Interviewer: How does a nanobody grip a surface where greasy side chains, acidic groups and exposed backbone lie side by side? That is the problem posed by this putative pre-16S rRNA nuclease from a Phycisphaerae bacterium.

The target: MPRIIAIDYGTKRIGLAVGDAALRIAMPWDVLDARNDPAADAQTVWDHLRRSGDPVETLVVGLPLNMDGTEGPQAQLVRTFGQALAELSSRPVEYVDERLSSFHAEQKFRPPGKSRNQKSRKPNRPLDAVAAAVILDAYFRQE

The starting nanobody: QVQLQESGGGLVQPGGSLRLSCAASGTLVSESLMGWYRQAPGKERELVASISHKDFTYYAESVEGRFTISRDNVKNTLYLQMNSLKPEDTAMYYCRDVFTDSWGQGTQVTVSS

Predicted starting complex, target first:
């Protein structure tokens, strides 16, 4: 079944989530290290996706807009990443406004662990994969 | 060829416990995104819990705190420990390897007084 992949792109870490159009269920998947180089990071993501199995139908990238809806430096960095990824994959890349998250979605995708009250400050925290799942859930809701 | 076989379903009273197993072959549960799904009669199939190769877990709100997903990489088997079962948990339960889109045949869980 073709996959829809959501990406929470950052300069240090990249969160990944997966789902499909038929079930419209987003699942936190993985966190990759970033190199603060959008073109290299796009290659890293694409290589990871190619190794993981089923074809990718659509790539969904979270777009971190300012509170007033304008694009700042981080949003431009994300668009540079998304452009490189679209070129590498030859797949549609769509952007989702990260302000579309909801309290329900954030509770639904709480980080792994034995206790919800447990807090982690370690690198590669699963929060980036959860953020990607929230992005994908928002994408499914706007369709 | 990927094959998934669920077991451990049955009839249980409210408040009881069951442990579901999903034996896998042709894939490694340690390297994939694995999920438990359920479908009650007349309802859409829903994700119950998932576990990634990095042990990132997800639980549906309706089961959080009561169900635990885990795996045994040596036996290549996925588990769902279901505690404090409610009549609303009655459904056919399915194991899935998400990346190969492979499903088991399902195991029935019935919670009835």
């Amino acid at each position: 079944m073709p996959r829809i992949i959501a990406i929470d792109y950052g300069t240090k870490r990249i969160g990944l989530a997966v789902g499909d159009a038929a079930l419209r269920i987003a699942m936190p998947w993985d966190v990759l290290d970033a190199r603060n180089d959008p073109a290299a990071d796009a290659q890293t993501v694409w290589d990871h996706l190619r190794r993981s199995g089923d074809p990718v139908e659509t790539l969904v990238v979270g777009l971190p807009l300012n509170m007033d809806g304008t694009e700042g430096p981080q949003a431009q960095l994300v668009r540079t990443f998304g452009q490189a990824l679209a070129e590498l994959s030859s797949r549609p890349v769509e952007y989702v406004d990260e302000r579309l998250s909801s309290f329900h979605a954030e509770q639904k995708f709480r980080p792994p662990g034995k206790s919800r009250n447990q807090k982690s400050r370690k690198p590669n925290r699963p929060l980036d994969a959860v953020a990607a799942a929230v992005i994908l859930d928002a994408y499914f809701r706007q369709e | 060829q990927v094959q998934l076989q669920e077991s451990g379903g049955g009839l249980v009273q409210p408040g009881g416990s069951l442990r579901l197993s999903c034996a896998a072959s042709g894939t490694l549960v340690s390297e994939s995104l694995m999920g438990w799904y359920r479908q009650a009669p007349g309802k859409e199939r829903e994700l119950v819990a998932s576990i990634s190769h990095k042990d990132f877990t997800y639980y549906a709100e309706s089961v959080e705190g009561r169900f635990t997903i885990s795996r045994d990489n040596v036996k290549n088997t996925l588990y769902l420990q279901m505690n404090s079962l409610k009549p609303e948990d009655t459904a056919m339960y399915y194991c899935r390897d998400v990346f190969t889109d492979s499903w088991g045949q399902g195991t029935q869980v019935t919670v009835s007084s």

Designer: Every structure and outcome here is computed, not measured. Numbering runs sequentially along each chain, without an antibody scheme. Mutations go into the best binder so far, the parent.

Interviewer: In CDR2, K54 forms a salt bridge with target D30 and a hydrogen bond to target V31's backbone. Does K54Y sacrifice binding strength?

Designer: Yes, predicted strength falls sharply. Tyrosine keeps the backbone bond and adds one to target R125, but the salt bridge goes, as does binder H53's bond to D30. The positive charge probably matters.

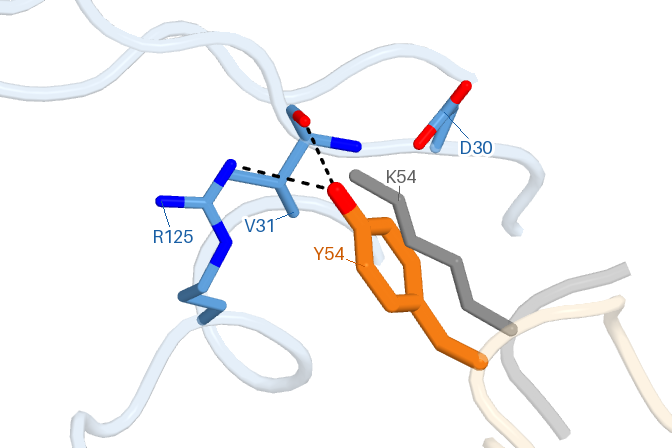
K54Y beside target D30, V31 and R125, with the old side chain gray, the new orange and target residues blue. In every panel, a dashed line is a polar contact in that particular model; the text follows the consensus of the predictions, so the two can differ.

Interviewer: Y58 in CDR2 rests against target K108 and F109. Is Y58G worth pursuing?

Designer: Yes, it is predicted to bind better and becomes the parent. Glycine only grazes those residues, but binder L33, D55 and F56 gain contacts with target V18, P112 and P28 respectively. Removing the ring may let the binder settle differently.

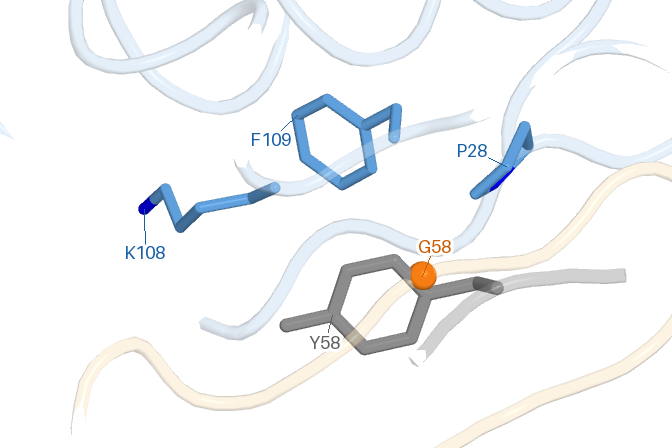
Y58G beside target P28, K108 and F109.

Interviewer: V98 in CDR3 touches target M27. Where does V98R belong: stronger binder, weaker binder or no change?

Designer: Stronger, by prediction, and it is carried forward. Arginine keeps that contact, forms salt bridges with target D20 and D54, and bonds to target M1's backbone. Its charge seems suited to this acidic patch.

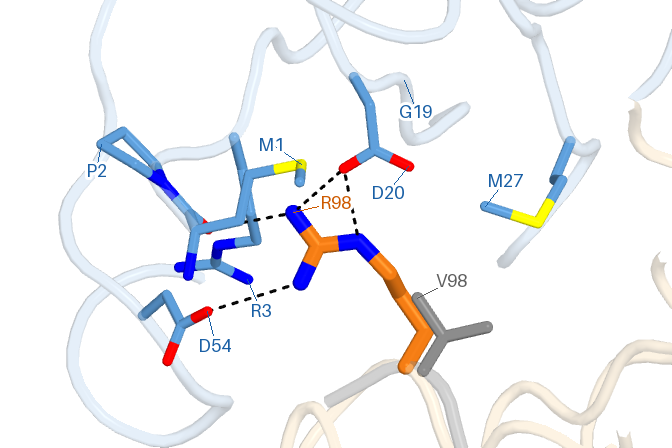
V98R beside target M1, D20, M27 and D54.

Interviewer: F56 in CDR2 nestles among target P28, V31, P111, P112, A129 and V130. With F56Y, is the complex more or less stable?

Designer: About equally stable in the model, so the parent stays. Tyrosine makes the same contacts, and its hydroxyl apparently adds little.

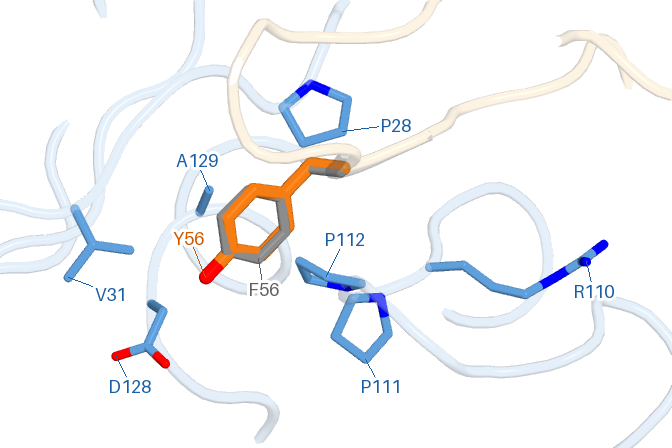
F56Y among target P28, V31, P111, P112 and A129.

Interviewer: G58 only brushes target P28, K108 and F109. Suppose G58A is present. Is this a poorer binder?

Designer: No, it is predicted to be about as good, and the parent keeps glycine. Alanine leans on F109 while binder E61 loses touch with K108. A methyl group seems to fit.

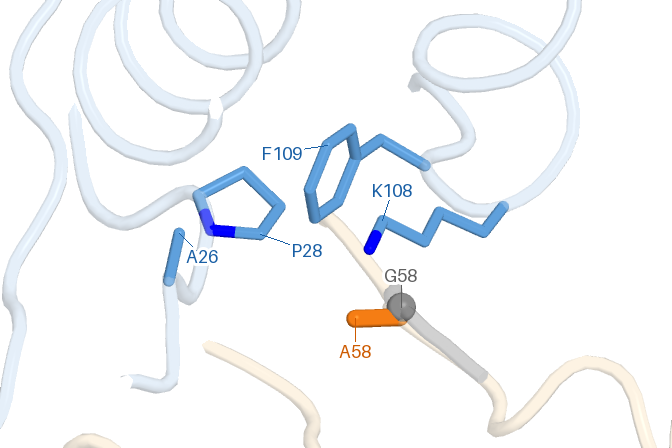
G58A beside target P28, K108 and F109.

Interviewer: R98 engages target M1, D20, M27 and D54. Is R98L going to bind worse?

Designer: Yes, predicted binding is worse. Leucine retains only the M27 contact, like the earlier valine, suggesting that arginine's polar end supplies its advantage.

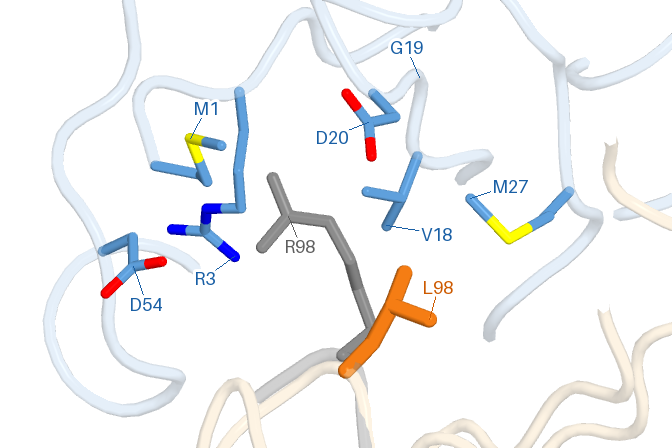
R98L beside target M1, D20, M27 and D54.

Interviewer: D55 touches target P112, F56 fills its hydrophobic pocket, and Y59 and D101 bond to the backbones of target K108 and M1 respectively. Does D55E+F56Y+Y59L+D101F cost strength?

Designer: Yes, predicted strength drops. The CDR2 contacts mostly survive, but F101 cannot keep the M1 bond, and binder R96 and R98 lose their salt bridges to target D20. Disturbing CDR3 may explain it, though no single mutation can be blamed.

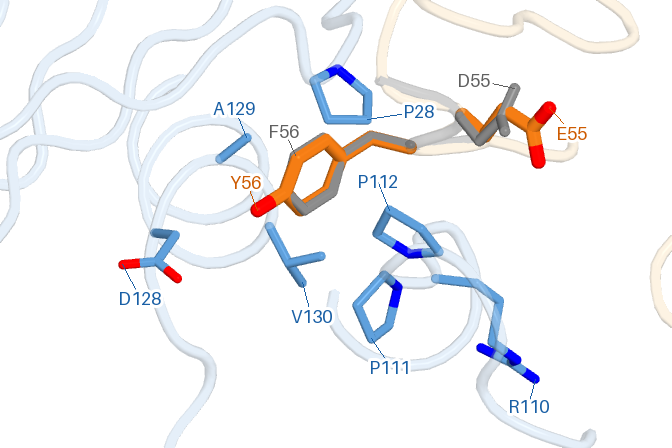
F56Y+D55E beside target P28, P111, P112 and A129.

Interviewer: L33 in CDR1 touches target V18 and M27, F56 occupies its pocket, and R96 and R98 pair with target D20. Is L33W+F56G+R96N+R98W worth pursuing?

Designer: No, it is expected to bind far worse, and the model cannot place it reliably. Added bulk, an emptied pocket and lost charges could all contribute.

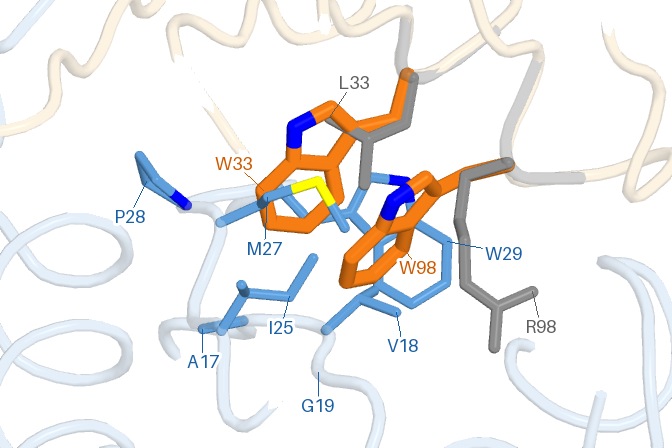
R98W+L33W overlaid on the parent's pose, near target V18, M27 and W29.

Interviewer: K54 holds target D30 and the backbone of target V31. Is K54S stronger, weaker or unchanged?

Designer: Much weaker, by prediction. Serine scarcely reaches D30 and loses the backbone bond. Together with tyrosine's result, this suggests a need for a long, positive side chain.

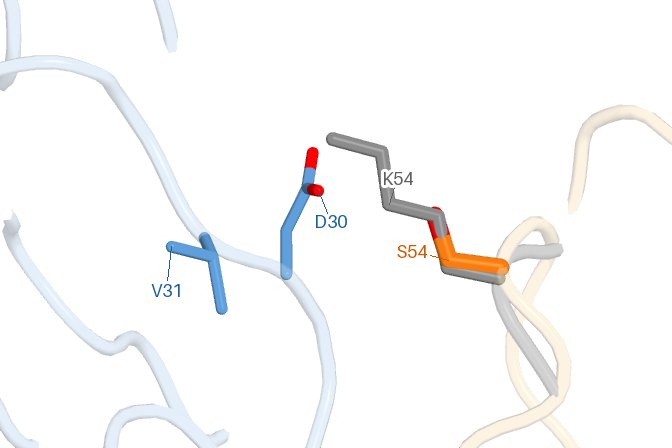
K54S beside target D30 and V31.

Interviewer: L33 lies against target V18 and M27. Would L33P make the complex more or less stable?

Designer: Far less stable in the prediction, with no dependable binding arrangement. Proline lacks leucine's reach and may distort the backbone.

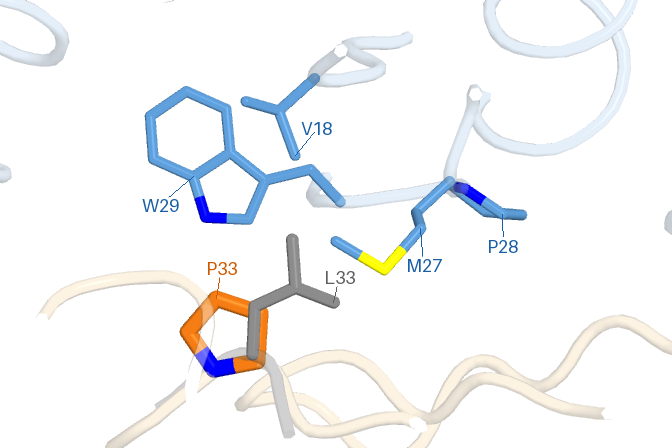
L33P beside target V18, M27 and W29.

Interviewer: S50 touches target M27, D55 touches target P112, T57 pairs backbones with target R110, and R98 serves the acidic patch. Would S50G+D55Y+T57D+R98Q make a poorer binder?

Designer: Yes, a far poorer one is predicted. Y55 finds target V31, R125 and P126, but the R110 bond, position 98's salt bridges and binder S52's bond to target W29 disappear. Those losses probably outweigh the gains, though each mutation's share is unknown.

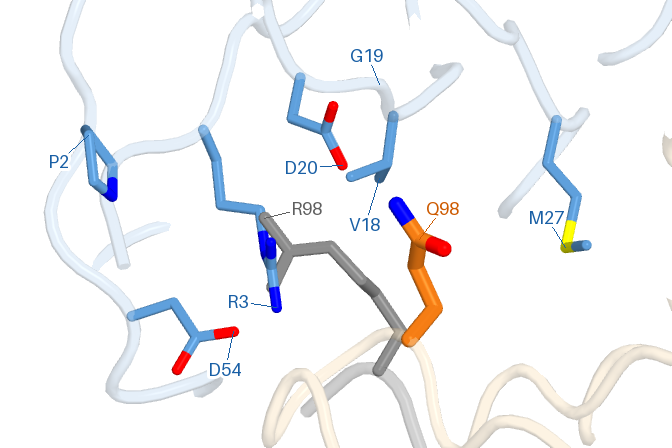
R98Q beside target V18, D20, M27 and D54.

Interviewer: Binder S52 bonds to target W29's backbone, F99 touches that same tryptophan, F56 fills its pocket, and Y59 pairs backbones with target K108. Will S52R+F56L+Y59F+F99L bind worse?

Designer: Yes, far worse in the model, which finds no trustworthy placement. Arginine may crowd serine's spot, but this trial cannot isolate that.

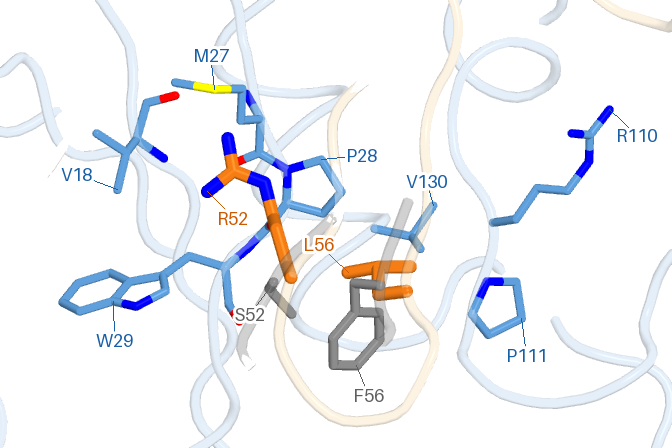
F56L+S52R overlaid on the parent's pose, near target P28, W29 and P111.

Interviewer: L33 meets target V18 and M27, D55 meets target P112, and binder S52 and T57 bond to the target backbone. Does L33M+S52G+D55N+T57S sacrifice strength?

Designer: Yes, a great deal of predicted strength. The complex is too uncertain for contacts to explain why, though losing the hydroxyl at position 52 is one possibility.

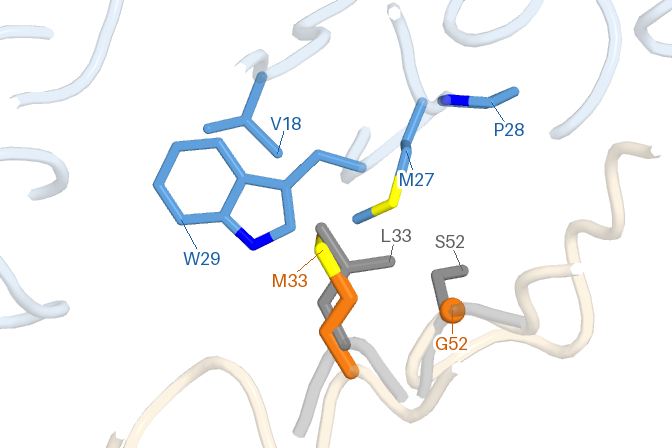
L33M+S52G beside target V18, M27 and W29.

Interviewer: S50 in CDR2 sits against target M27. Is S50K worth pursuing?

Designer: No, predicted binding is far worse, with no reliable fit. A long, charged side chain probably has trouble lodging against this nonpolar surface.

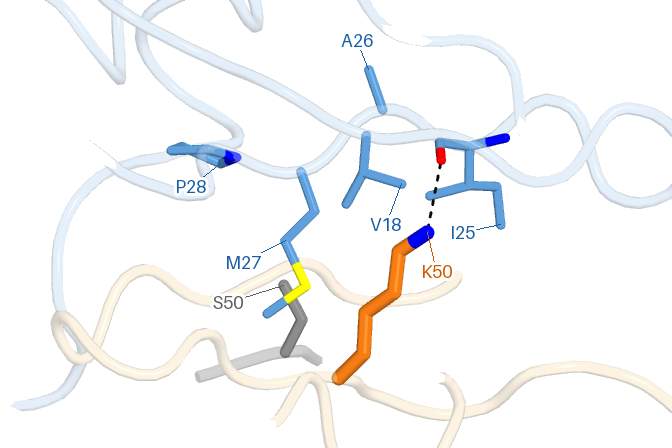
S50K beside target I25, M27 and P28.

Interviewer: Binder L28 in CDR1 has no lasting contact, G58 skims target F109, Y59 pairs backbones with target K108, and F99 touches target W29. Is L28I+G58A+Y59L+F99L stronger, weaker or unchanged?

Designer: Stronger, by prediction, and it becomes the parent. I28 still has no steady partner, A58 rests on F109, and L59 and L99 preserve their predecessors' contacts. Binder L33 now reaches W29, and R98 lies against target V18 and D20. Closer packing may explain the gain, but no single mutation earns the credit, and G58A alone makes little difference.

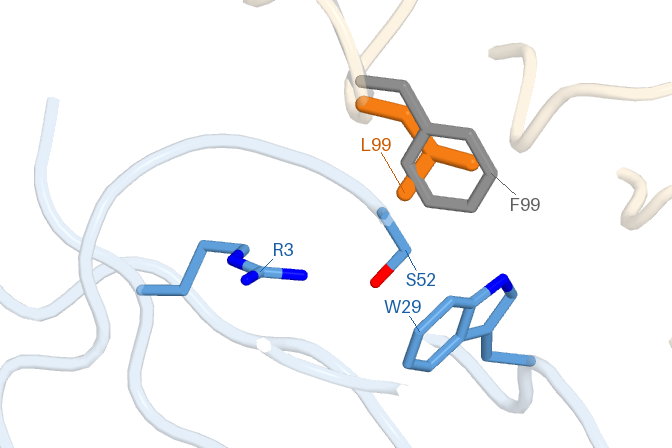
F99L beside target R3, W29 and S52.

Interviewer: Binder S52 touches target W29 and bonds to its backbone. With S52I, is the complex more or less stable?

Designer: Far less stable as modelled, and its arrangement is uncertain. Isoleucine cannot make that side-chain hydrogen bond, and its branched bulk probably crowds the target strand.

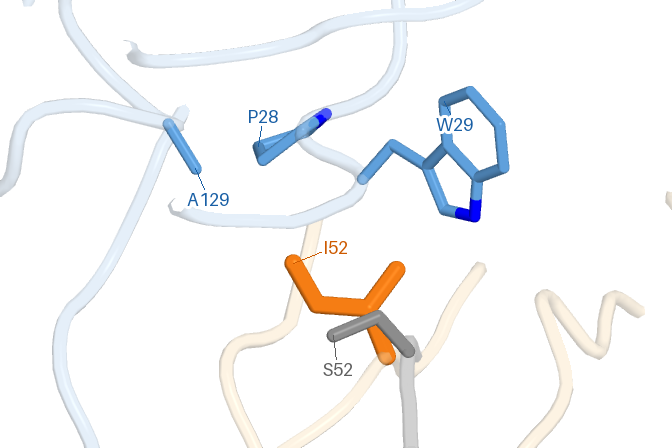
S52I beside target P28, W29 and A129.

Interviewer: F56 still lies among target P28, V31, P111, P112, A129 and V130. Suppose F56I is present. Is the binder poorer?

Designer: Yes, it is predicted to be poorer, so the parent stays. Isoleucine picks up target D30 and P126 but loses V31, P111, P112 and V130, and binder T57's bond to target R110 goes too. Since tyrosine is tolerated, this pocket seems to prefer an aromatic ring.

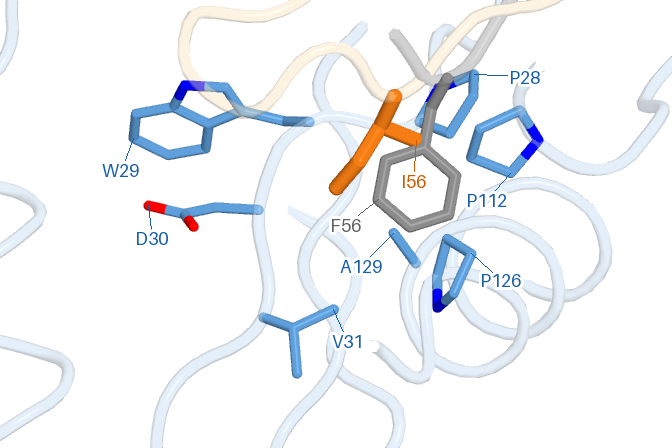
F56I beside target P28, D30, P112, P126 and A129.

Interviewer: Which design comes out best overall?

Designer: The one carrying L28I+Y58A+Y59L+V98R+F99L. It is predicted to bind far better than the start, with a confidently modelled interface.

Its sequence: QVQLQESGGGLVQPGGSLRLSCAASGTIVSESLMGWYRQAPGKERELVASISHKDFTALAESVEGRFTISRDNVKNTLYLQMNSLKPEDTAMYYCRDRLTDSWGQGTQVTVSS

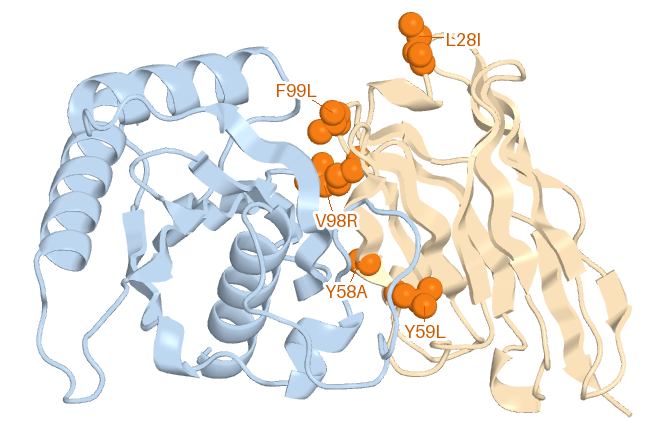
The final complex, with the target pale blue, the binder pale orange and side chains that differ from the start as orange spheres.

Interviewer: What does this target want from a binder?

Designer: The predictions favor a hydrophobic center flanked by positive charges. Binder L33, Y37 and L47 cover the nonpolar surface around target I25 and M27, with K54 facing target D30 on one side, and R96 and R98 facing the acidic patch around target D20 on the other.

In CDR2, they favor small serines at 50 and 52, an aromatic ring at 56, glycine or alanine at 58, and intact backbone pairing at 57 and 59. They disfavor bulk at 50 or 52, proline at 33, isoleucine at 56, and giving up the positive charge at 54 or 98.